# Side-chain replacements in a minibinder against a Phytophthora RxLR effector

Target, an RxLR effector protein from *Phytophthora parasitica* (possibly a single domain): MARADAFNKKAELLAKHQTWIAKGMSVDDAFNAYKLQNKGRAIFGSDDVVDWAKFVKIEAGKENVGVKVLESLQKQYSDVVLARMIQSATTSSNPRVSKLATKVQTAQFTKWKNNLVGLKDVKKNLKAQVDAEAWSTVNRDLVKAYEIFRAS

Starting minibinder, 70 residues: MSEEELKAKLKAGEITYEELVEQLYEYVEQQEKNDDFPDQSEEVRAILRVVPPEEFQKALAEFKKRKAAQ

The predicted pose of the binder on its target:
Amino acid sequence: MARADAFNKKAELLAKHQTWIAKGMSVDDAFNAYKLQNKGRAIFGSDDVVDWAKFVKIEAGKENVGVKVLESLQKQYSDVVLARMIQSATTSSNPRVSKLATKVQTAQFTKWKNNLVGLKDVKKNLKAQVDAEAWSTVNRDLVKAYEIFRAS
Amino acid sequence: MSEEELKAKLKAGEITYEELVEQLYEYVEQQEKNDDFPDQSEEVRAILRVVPPEEFQKALAEFKKRKAAQ
């Protein structure tokens, strides 16, 4: 019973994505079709973000999911706001969300490191946000995560 | 397998839409279960592009019937 339900859900998702591939839809077109542009700061709380990421995997390949998801989200959010949202999502109780968030964070941190973005730069950009105090715990954890990433 | 190779095999009758849709489903299943499973996204995209939507729906419905009978 539960296996048949899971099979049917996967089959329906695959059929949806096939239709979109046949239409020539881009990663961004799929983002809009899932209505993710309407989720605001709660995008990683949506089950649809995981399904969208599965479409991204098909279009861009397994190794490019983090980079392509990041590129698409950067059209919707400033870099620093996105970084906070991603950091918060890495601790999601939904393992598919936290796994996706980790891939996207790795892509963002890689770009920061390659562009010589230091810890001071990240701290400065976070403090400049009007809501920096409301996000103070996430901001501190984000800086720590980048510090660990840069040392690895 | 490339899109061109798939089209040739379909034309030659060496594979069917149903076989391709089943292969696609199994690849997607393994990718979700196992992070170390090899990336076959190019073949997945090729299958998704060569199978017309109506044939894809038909093949998927037949696959669902077979799975339900197991």

The site is mostly helical. One stretch of the target presents Phe7, Lys10, Ala11, Leu14, Ala15, Gln18 and Ile21, and another runs from Lys54 to Lys62, with Lys99 also within reach. The binder meets this surface with helices 2, 3 and 4 and their connecting loops.

Every structure and binding outcome here comes from prediction, not measurement. Each mutant is compared with the incumbent, the best design so far, which initially is the starting sequence.

## p.Asp35Glu

The replacement p.Asp35Glu, in the loop after binder helix 2, ranks level with the incumbent. Asp35 forms a salt bridge with target Lys99, and its backbone hydrogen-bonds to target Lys62. The longer glutamate keeps only the backbone bond, which suggests that this salt bridge contributes little. Asp35 stays.

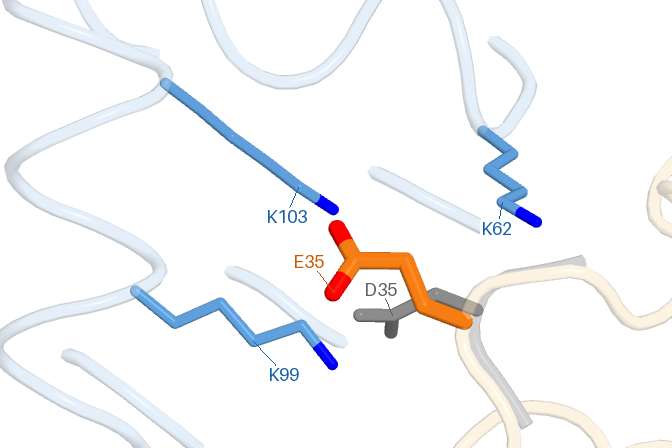
p.Asp35Glu beside target Lys62, Lys99 and Lys103, with the old side chain gray, the new one orange and target residues blue. Each close-up shows one of several predicted models, with close polar atoms joined by dashes; the text counts only contacts that most of the models share.

## p.Lys67Arg

With p.Lys67Arg in helix 4, predicted affinity is essentially unchanged. Both long, positively charged side chains lie against target Phe7, and the guanidinium group brings no new partner. The incumbent keeps its lysine.

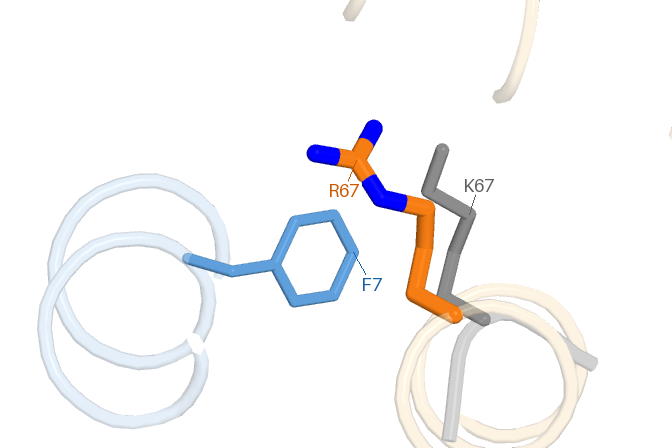
p.Lys67Arg and target Phe7.

## p.Leu60Val

The helix 4 mutant p.Leu60Val scores about the same as the incumbent. Leu60 rests on target Ala11, which the shorter valine hardly reaches. Binder Tyr25 leaves target Lys10 to pack against Ala11 and hydrogen-bond to its backbone, while binder Val28 meets target Leu14. These adjustments may offset the loss. Leu60 is retained.

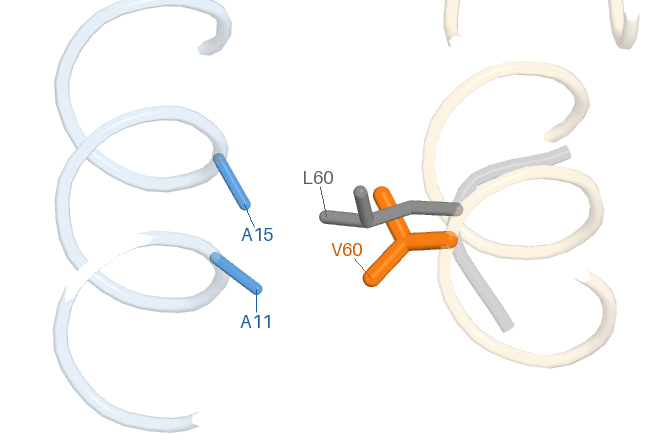
p.Leu60Val with target Ala11 and Ala15.

## p.Glu32Ala

In helix 2, p.Glu32Ala is expected to reduce affinity. Glu32 pairs its negative charge with target Lys10 and Lys54, whereas alanine makes no lasting contact. The backbone bond from binder Phe37 to target Lys62 also disappears. An acid appears valuable between these lysines, and Glu32 stays.

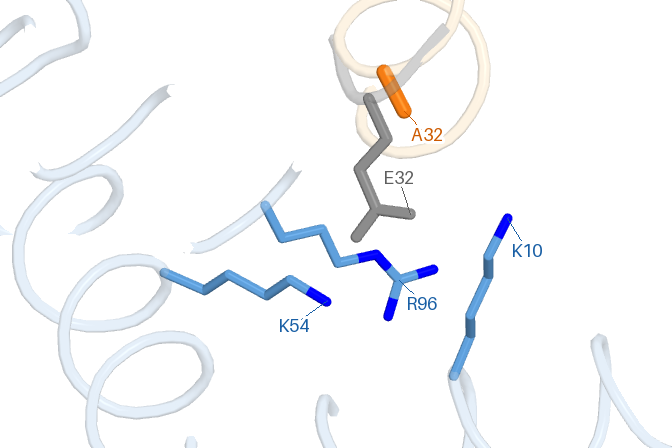
p.Glu32Ala with target Lys10, Lys54 and Arg96.

## p.Ser41Leu

Placing p.Ser41Leu in helix 3 leaves the ranking much as it was. Serine hydrogen-bonds to the backbone of target Lys57, while leucine, lacking a hydroxyl, leans on target Gly61 instead. The exchange of polar for nonpolar contact seems even, and is not adopted.

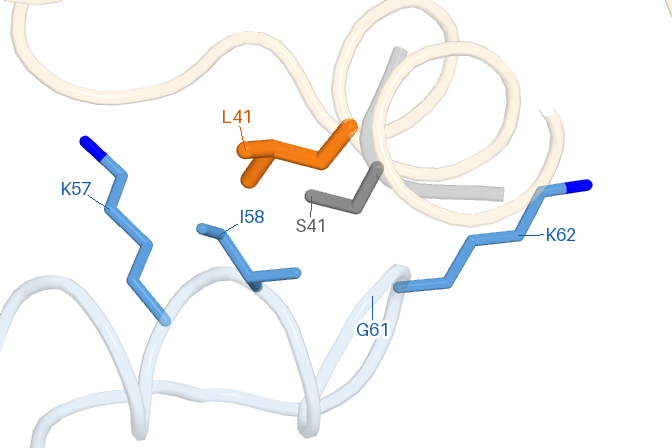
p.Ser41Leu among target Lys57, Ile58, Gly61 and Lys62.

## p.Phe56Lys

The mutant p.Phe56Lys, in helix 4, ranks far lower than the incumbent. The phenyl ring covers target Leu14, Ala15 and Gln18. With lysine, the binder cannot be placed reliably on the target, so its contacts are uncertain. A flexible, charged chain is probably a poor cover for this largely nonpolar patch. Phe56 remains.

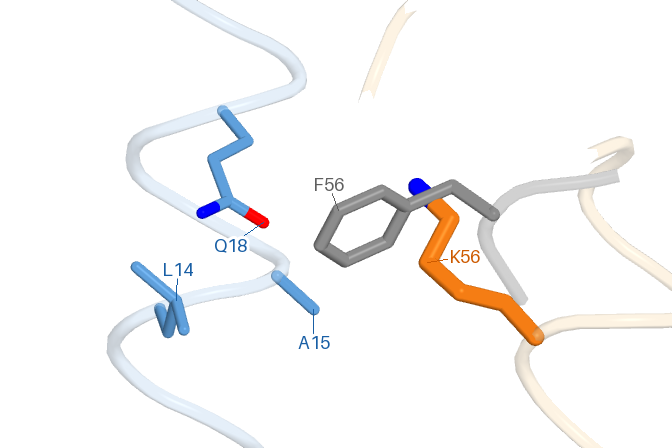
p.Phe56Lys with target Leu14, Ala15 and Gln18.

## p.Phe56Gln

At the same position, p.Phe56Gln is expected to be a much weaker binder. Again no trustworthy arrangement emerges to replace the ring's packing on target Leu14, Ala15 and Gln18. Glutamine is neutral, so charge alone cannot explain both results. Losing a large hydrophobic surface is the likelier cause, and Phe56 is kept.

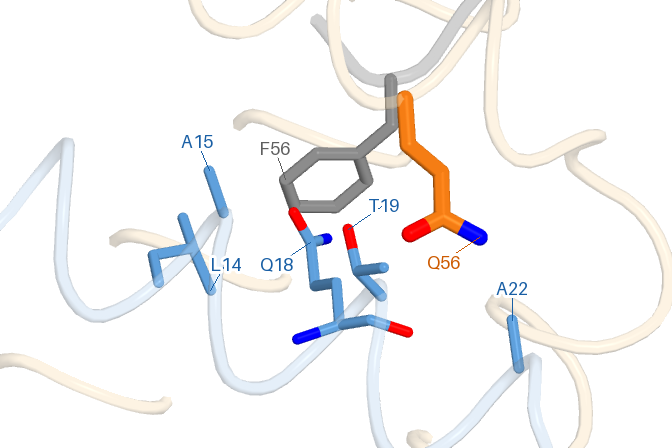
p.Phe56Gln with target Leu14, Ala15, Gln18, Thr19 and Ala22.

## p.Phe63His

Further along helix 4, p.Phe63His scores below the incumbent. The smaller, more polar histidine still meets target Phe7, as phenylalanine does, and binder Lys64 gains a salt bridge with target Glu12. However, binder Tyr25 loses its packing on target Lys10, Glu32 its bridge to target Lys54, and Phe37 its bond to target Lys62. The ring may influence how the whole binder sits. Phe63 stays.

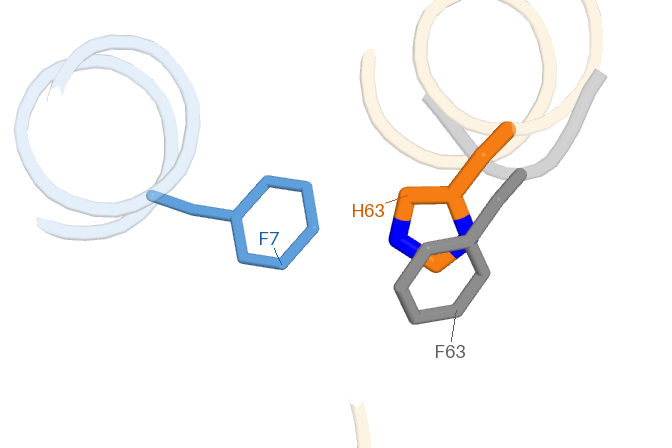
p.Phe63His and target Phe7.

## p.Tyr25Asp

The helix 2 replacement p.Tyr25Asp is expected to leave affinity about where it is. Tyrosine spreads across target Phe7, Lys10 and Leu14. Aspartate gives up that packing and forms a salt bridge with Lys10, which binder Glu32 then no longer engages. Broad contact evidently need not make a side chain essential. Tyr25 nevertheless remains, since nothing is gained.

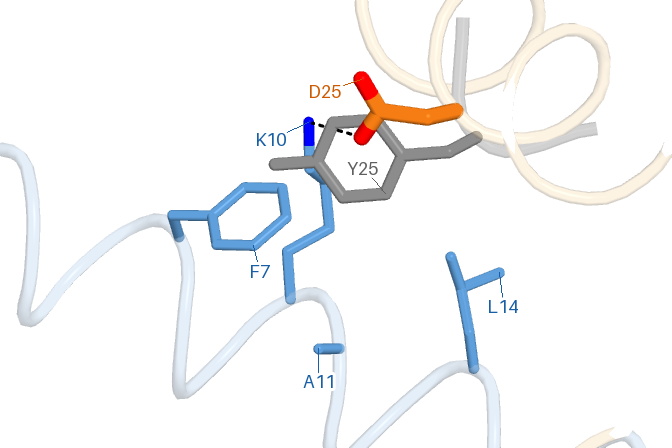
p.Tyr25Asp with target Phe7, Lys10, Ala11 and Leu14.

## p.Pro52Lys

With p.Pro52Lys, in the loop before helix 4, the design ranks lower. Both residues only graze target Gln18, so the contacts do not explain the drop. Proline's rigid backbone may help shape the loop, where neighbouring Val51 hydrogen-bonds to that glutamine. Pro52 is retained.

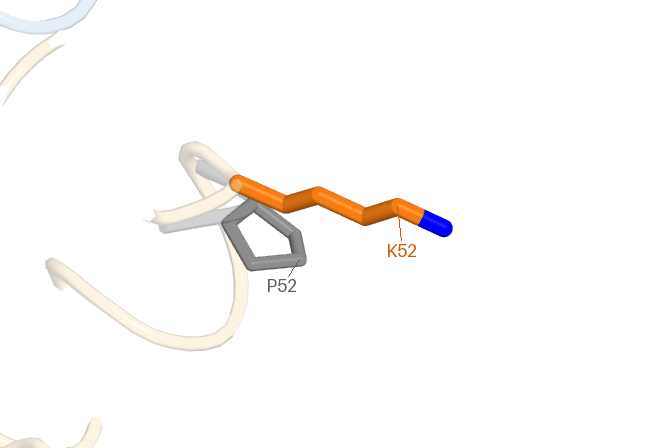
p.Pro52Lys, with no target residue near enough to be drawn.

## p.Gln31His

In helix 2, p.Gln31His scores on a par with the incumbent. Gln31 only brushes target Lys57. With histidine the binder shifts, and the backbone at position 31 hydrogen-bonds to target Lys10. Binder Glu29 and Glu32 lose their salt bridges to that lysine, Tyr25 moves from it to target Ala11, and Val28 reaches target Phe7. The rearrangement brings no net advantage and is set aside.

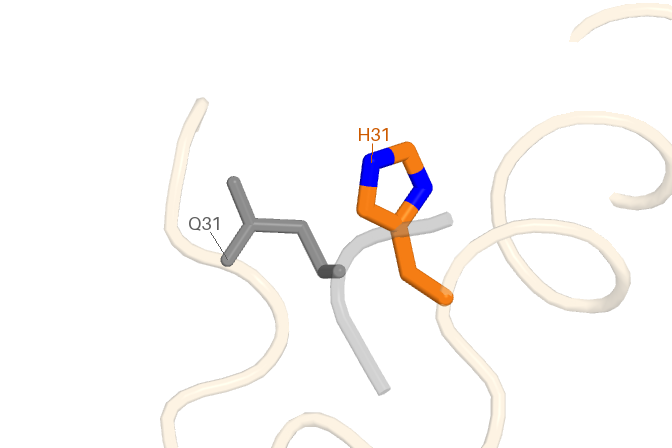
p.Gln31His, with the old binder laid onto the new pose and no target residue close enough to show.

## p.Gln31Met

At the same position, p.Gln31Met is expected to enhance affinity. Where glutamine scarcely meets target Lys57, the methionine's backbone hydrogen-bonds to it. Binder Val28 now packs against target Leu14, Glu32 gains a salt bridge with target Arg96, and the Asn34 backbone bonds to target Lys62, although Leu48 loses target Ile58. Since the new bond at position 31 uses the main chain, the flexible, nonpolar side chain may help indirectly, by settling helix 2. This mutant becomes the incumbent.

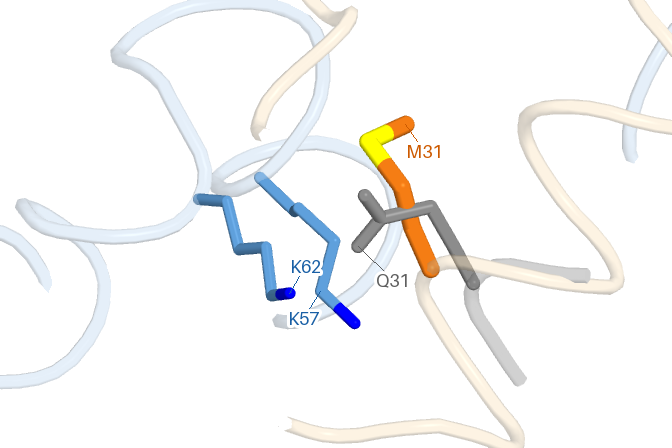
p.Gln31Met with target Lys57 and Lys62.

## p.Phe63Tyr

On the Met31 background, p.Phe63Tyr in helix 4 scores far below the incumbent. The ring still lies against target Phe7. Elsewhere, binder Met31 loses its bond to target Lys57 and Glu29 its bridge to target Lys10, while Tyr25 moves from Lys10 to target Ala11 and Leu48 regains target Ile58. Together with histidine, this suggests that polar groups on the ring are poorly tolerated here. Phe63 stays.

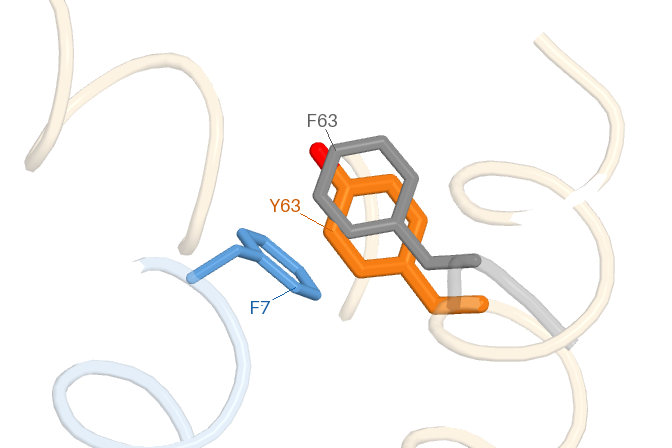
p.Phe63Tyr and target Phe7.

## p.Lys67Arg with Met31 present

Tried on the new incumbent, p.Lys67Arg again ranks about the same. Arginine rests on target Phe7 just as lysine does. Binder Glu32 loses its salt bridge with target Arg96 at no evident cost, so that pairing is probably dispensable. Lys67 is kept.

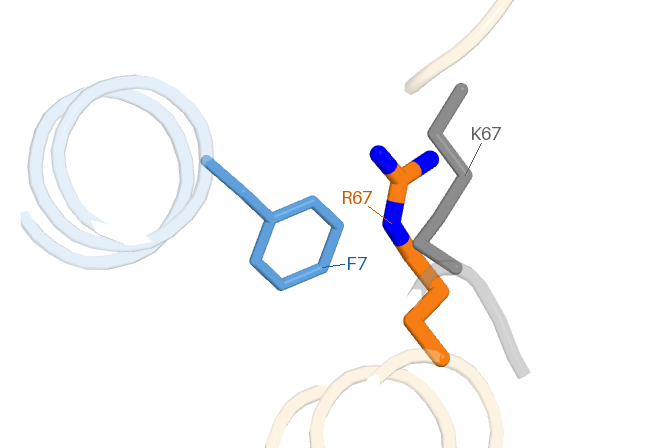
p.Lys67Arg beside target Phe7.

## p.Val44Ile

The helix 3 mutant p.Val44Ile is expected to bind about as well as the incumbent. Both branched, hydrophobic residues contact target Ile58. Binder Met31 gains packing against target Lys57, while Asn34 loses its bond to target Lys62. The extra carbon seems tolerated without being useful, and Val44 remains.

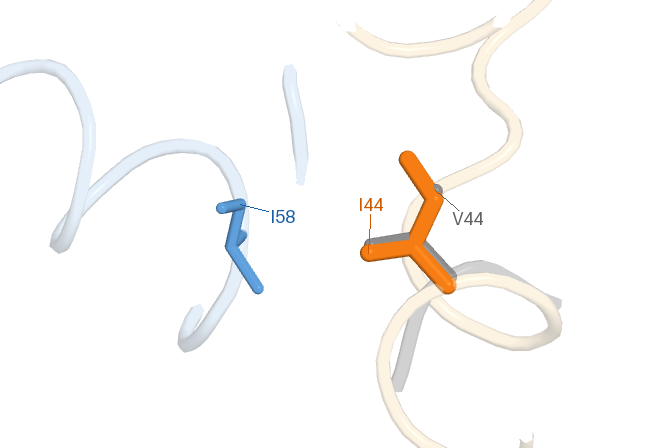
p.Val44Ile and target Ile58.

## p.Lys64Gly

In helix 4, p.Lys64Gly ranks higher than the incumbent. Lys64 lies against target Phe7 and hydrogen-bonds to target Asn8. Glycine hardly reaches Phe7, and binder Asn34 loses its bond to target Lys62. The contacts do not account for the gain, and glycine usually destabilizes helices. Removing a long, charged chain may relieve crowding near Phe7, but that is conjecture. Gly64 joins Met31 in the incumbent.

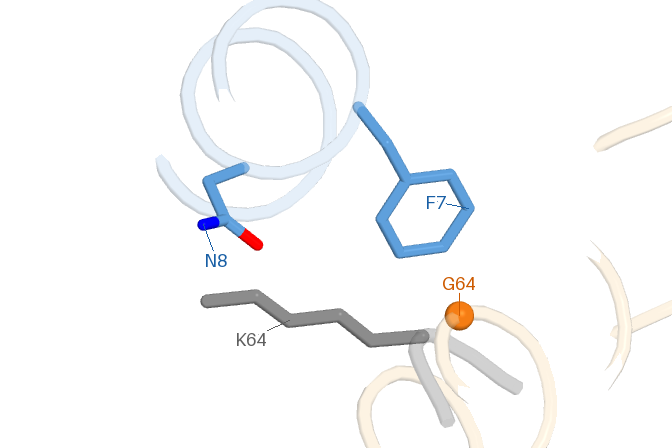
p.Lys64Gly with target Phe7 and Asn8.

## p.Leu48Met

With p.Leu48Met in helix 3, the design is expected to be a stronger binder. Leu48 packs against target Gln18 and Ile21, and its backbone hydrogen-bonds to Gln18. Methionine preserves all of this and also reaches target His17 and Ile58. Its longer, unbranched chain seems better able to span the space between the target helices. Met48 is carried forward.

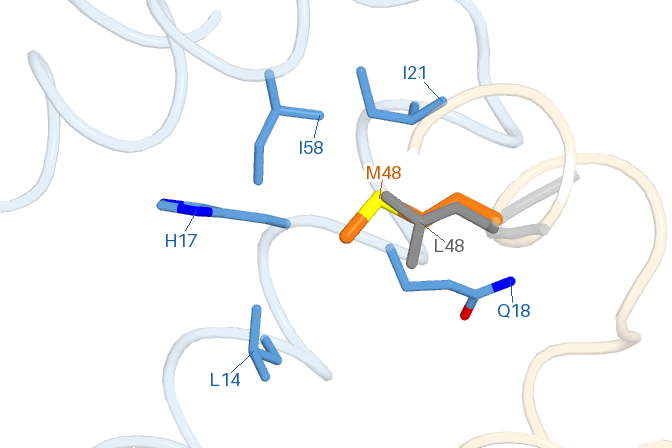
p.Leu48Met among target Leu14, His17, Gln18, Ile21 and Ile58.

## p.Phe37Tyr

The loop replacement p.Phe37Tyr scores level with the incumbent. Either residue hydrogen-bonds to target Lys62 through its backbone, and the added hydroxyl finds no target partner. The change that is so costly at position 63 appears harmless here, perhaps because the contact does not involve the ring. Phe37 stays.

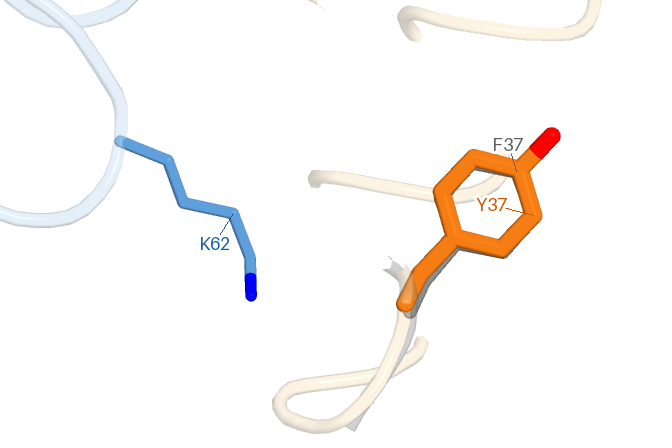
p.Phe37Tyr and target Lys62.

## The resulting design

The best design combines p.Gln31Met, p.Leu48Met and p.Lys64Gly. It ranks far higher than the starting minibinder, and its interface is predicted with confidence.

Final sequence: MSEEELKAKLKAGEITYEELVEQLYEYVEQMEKNDDFPDQSEEVRAIMRVVPPEEFQKALAEFGKRKAAQ

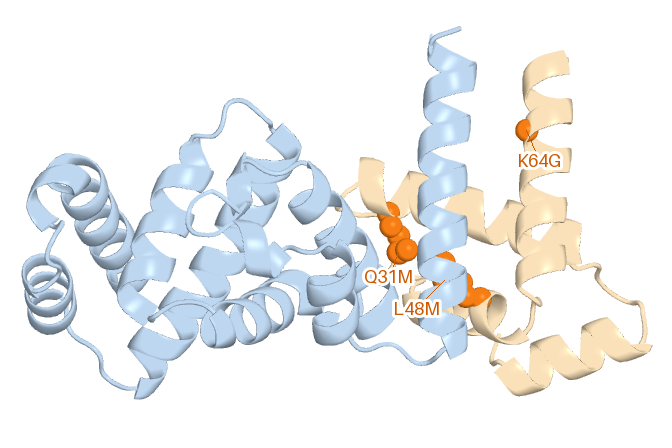
The whole final complex, with the target pale blue, the binder pale orange and side chains that differ from the start as orange spheres.

## What this target wants from a binder

The predictions favor nonpolar rings at two binder positions: Phe56 over target Leu14, Ala15 and Gln18, and Phe63 against target Phe7. They also favor an acid at position 32, facing target Lys54 and nearby basic residues, and a long, flexible hydrophobe at 48, spanning target His17, Gln18, Ile21 and Ile58.

Methionine is preferred at 31, beside target Lys57, as are proline at 52 and glycine at 64, although the reasons are less clear. Binder positions 25, 35, 37, 41, 44, 60 and 67 all touch the target but accept the alternatives tried. Backbone bonds from the binder's loops to target Gln18 and Lys62, and from Arg45 to the main chain of target Ile58 and Glu59, persist from the start to the final design.

The changes to avoid, according to the predictions, are polar chains in place of Phe56, polar rings at 63, removal of the acid at 32, and lysine in place of Pro52.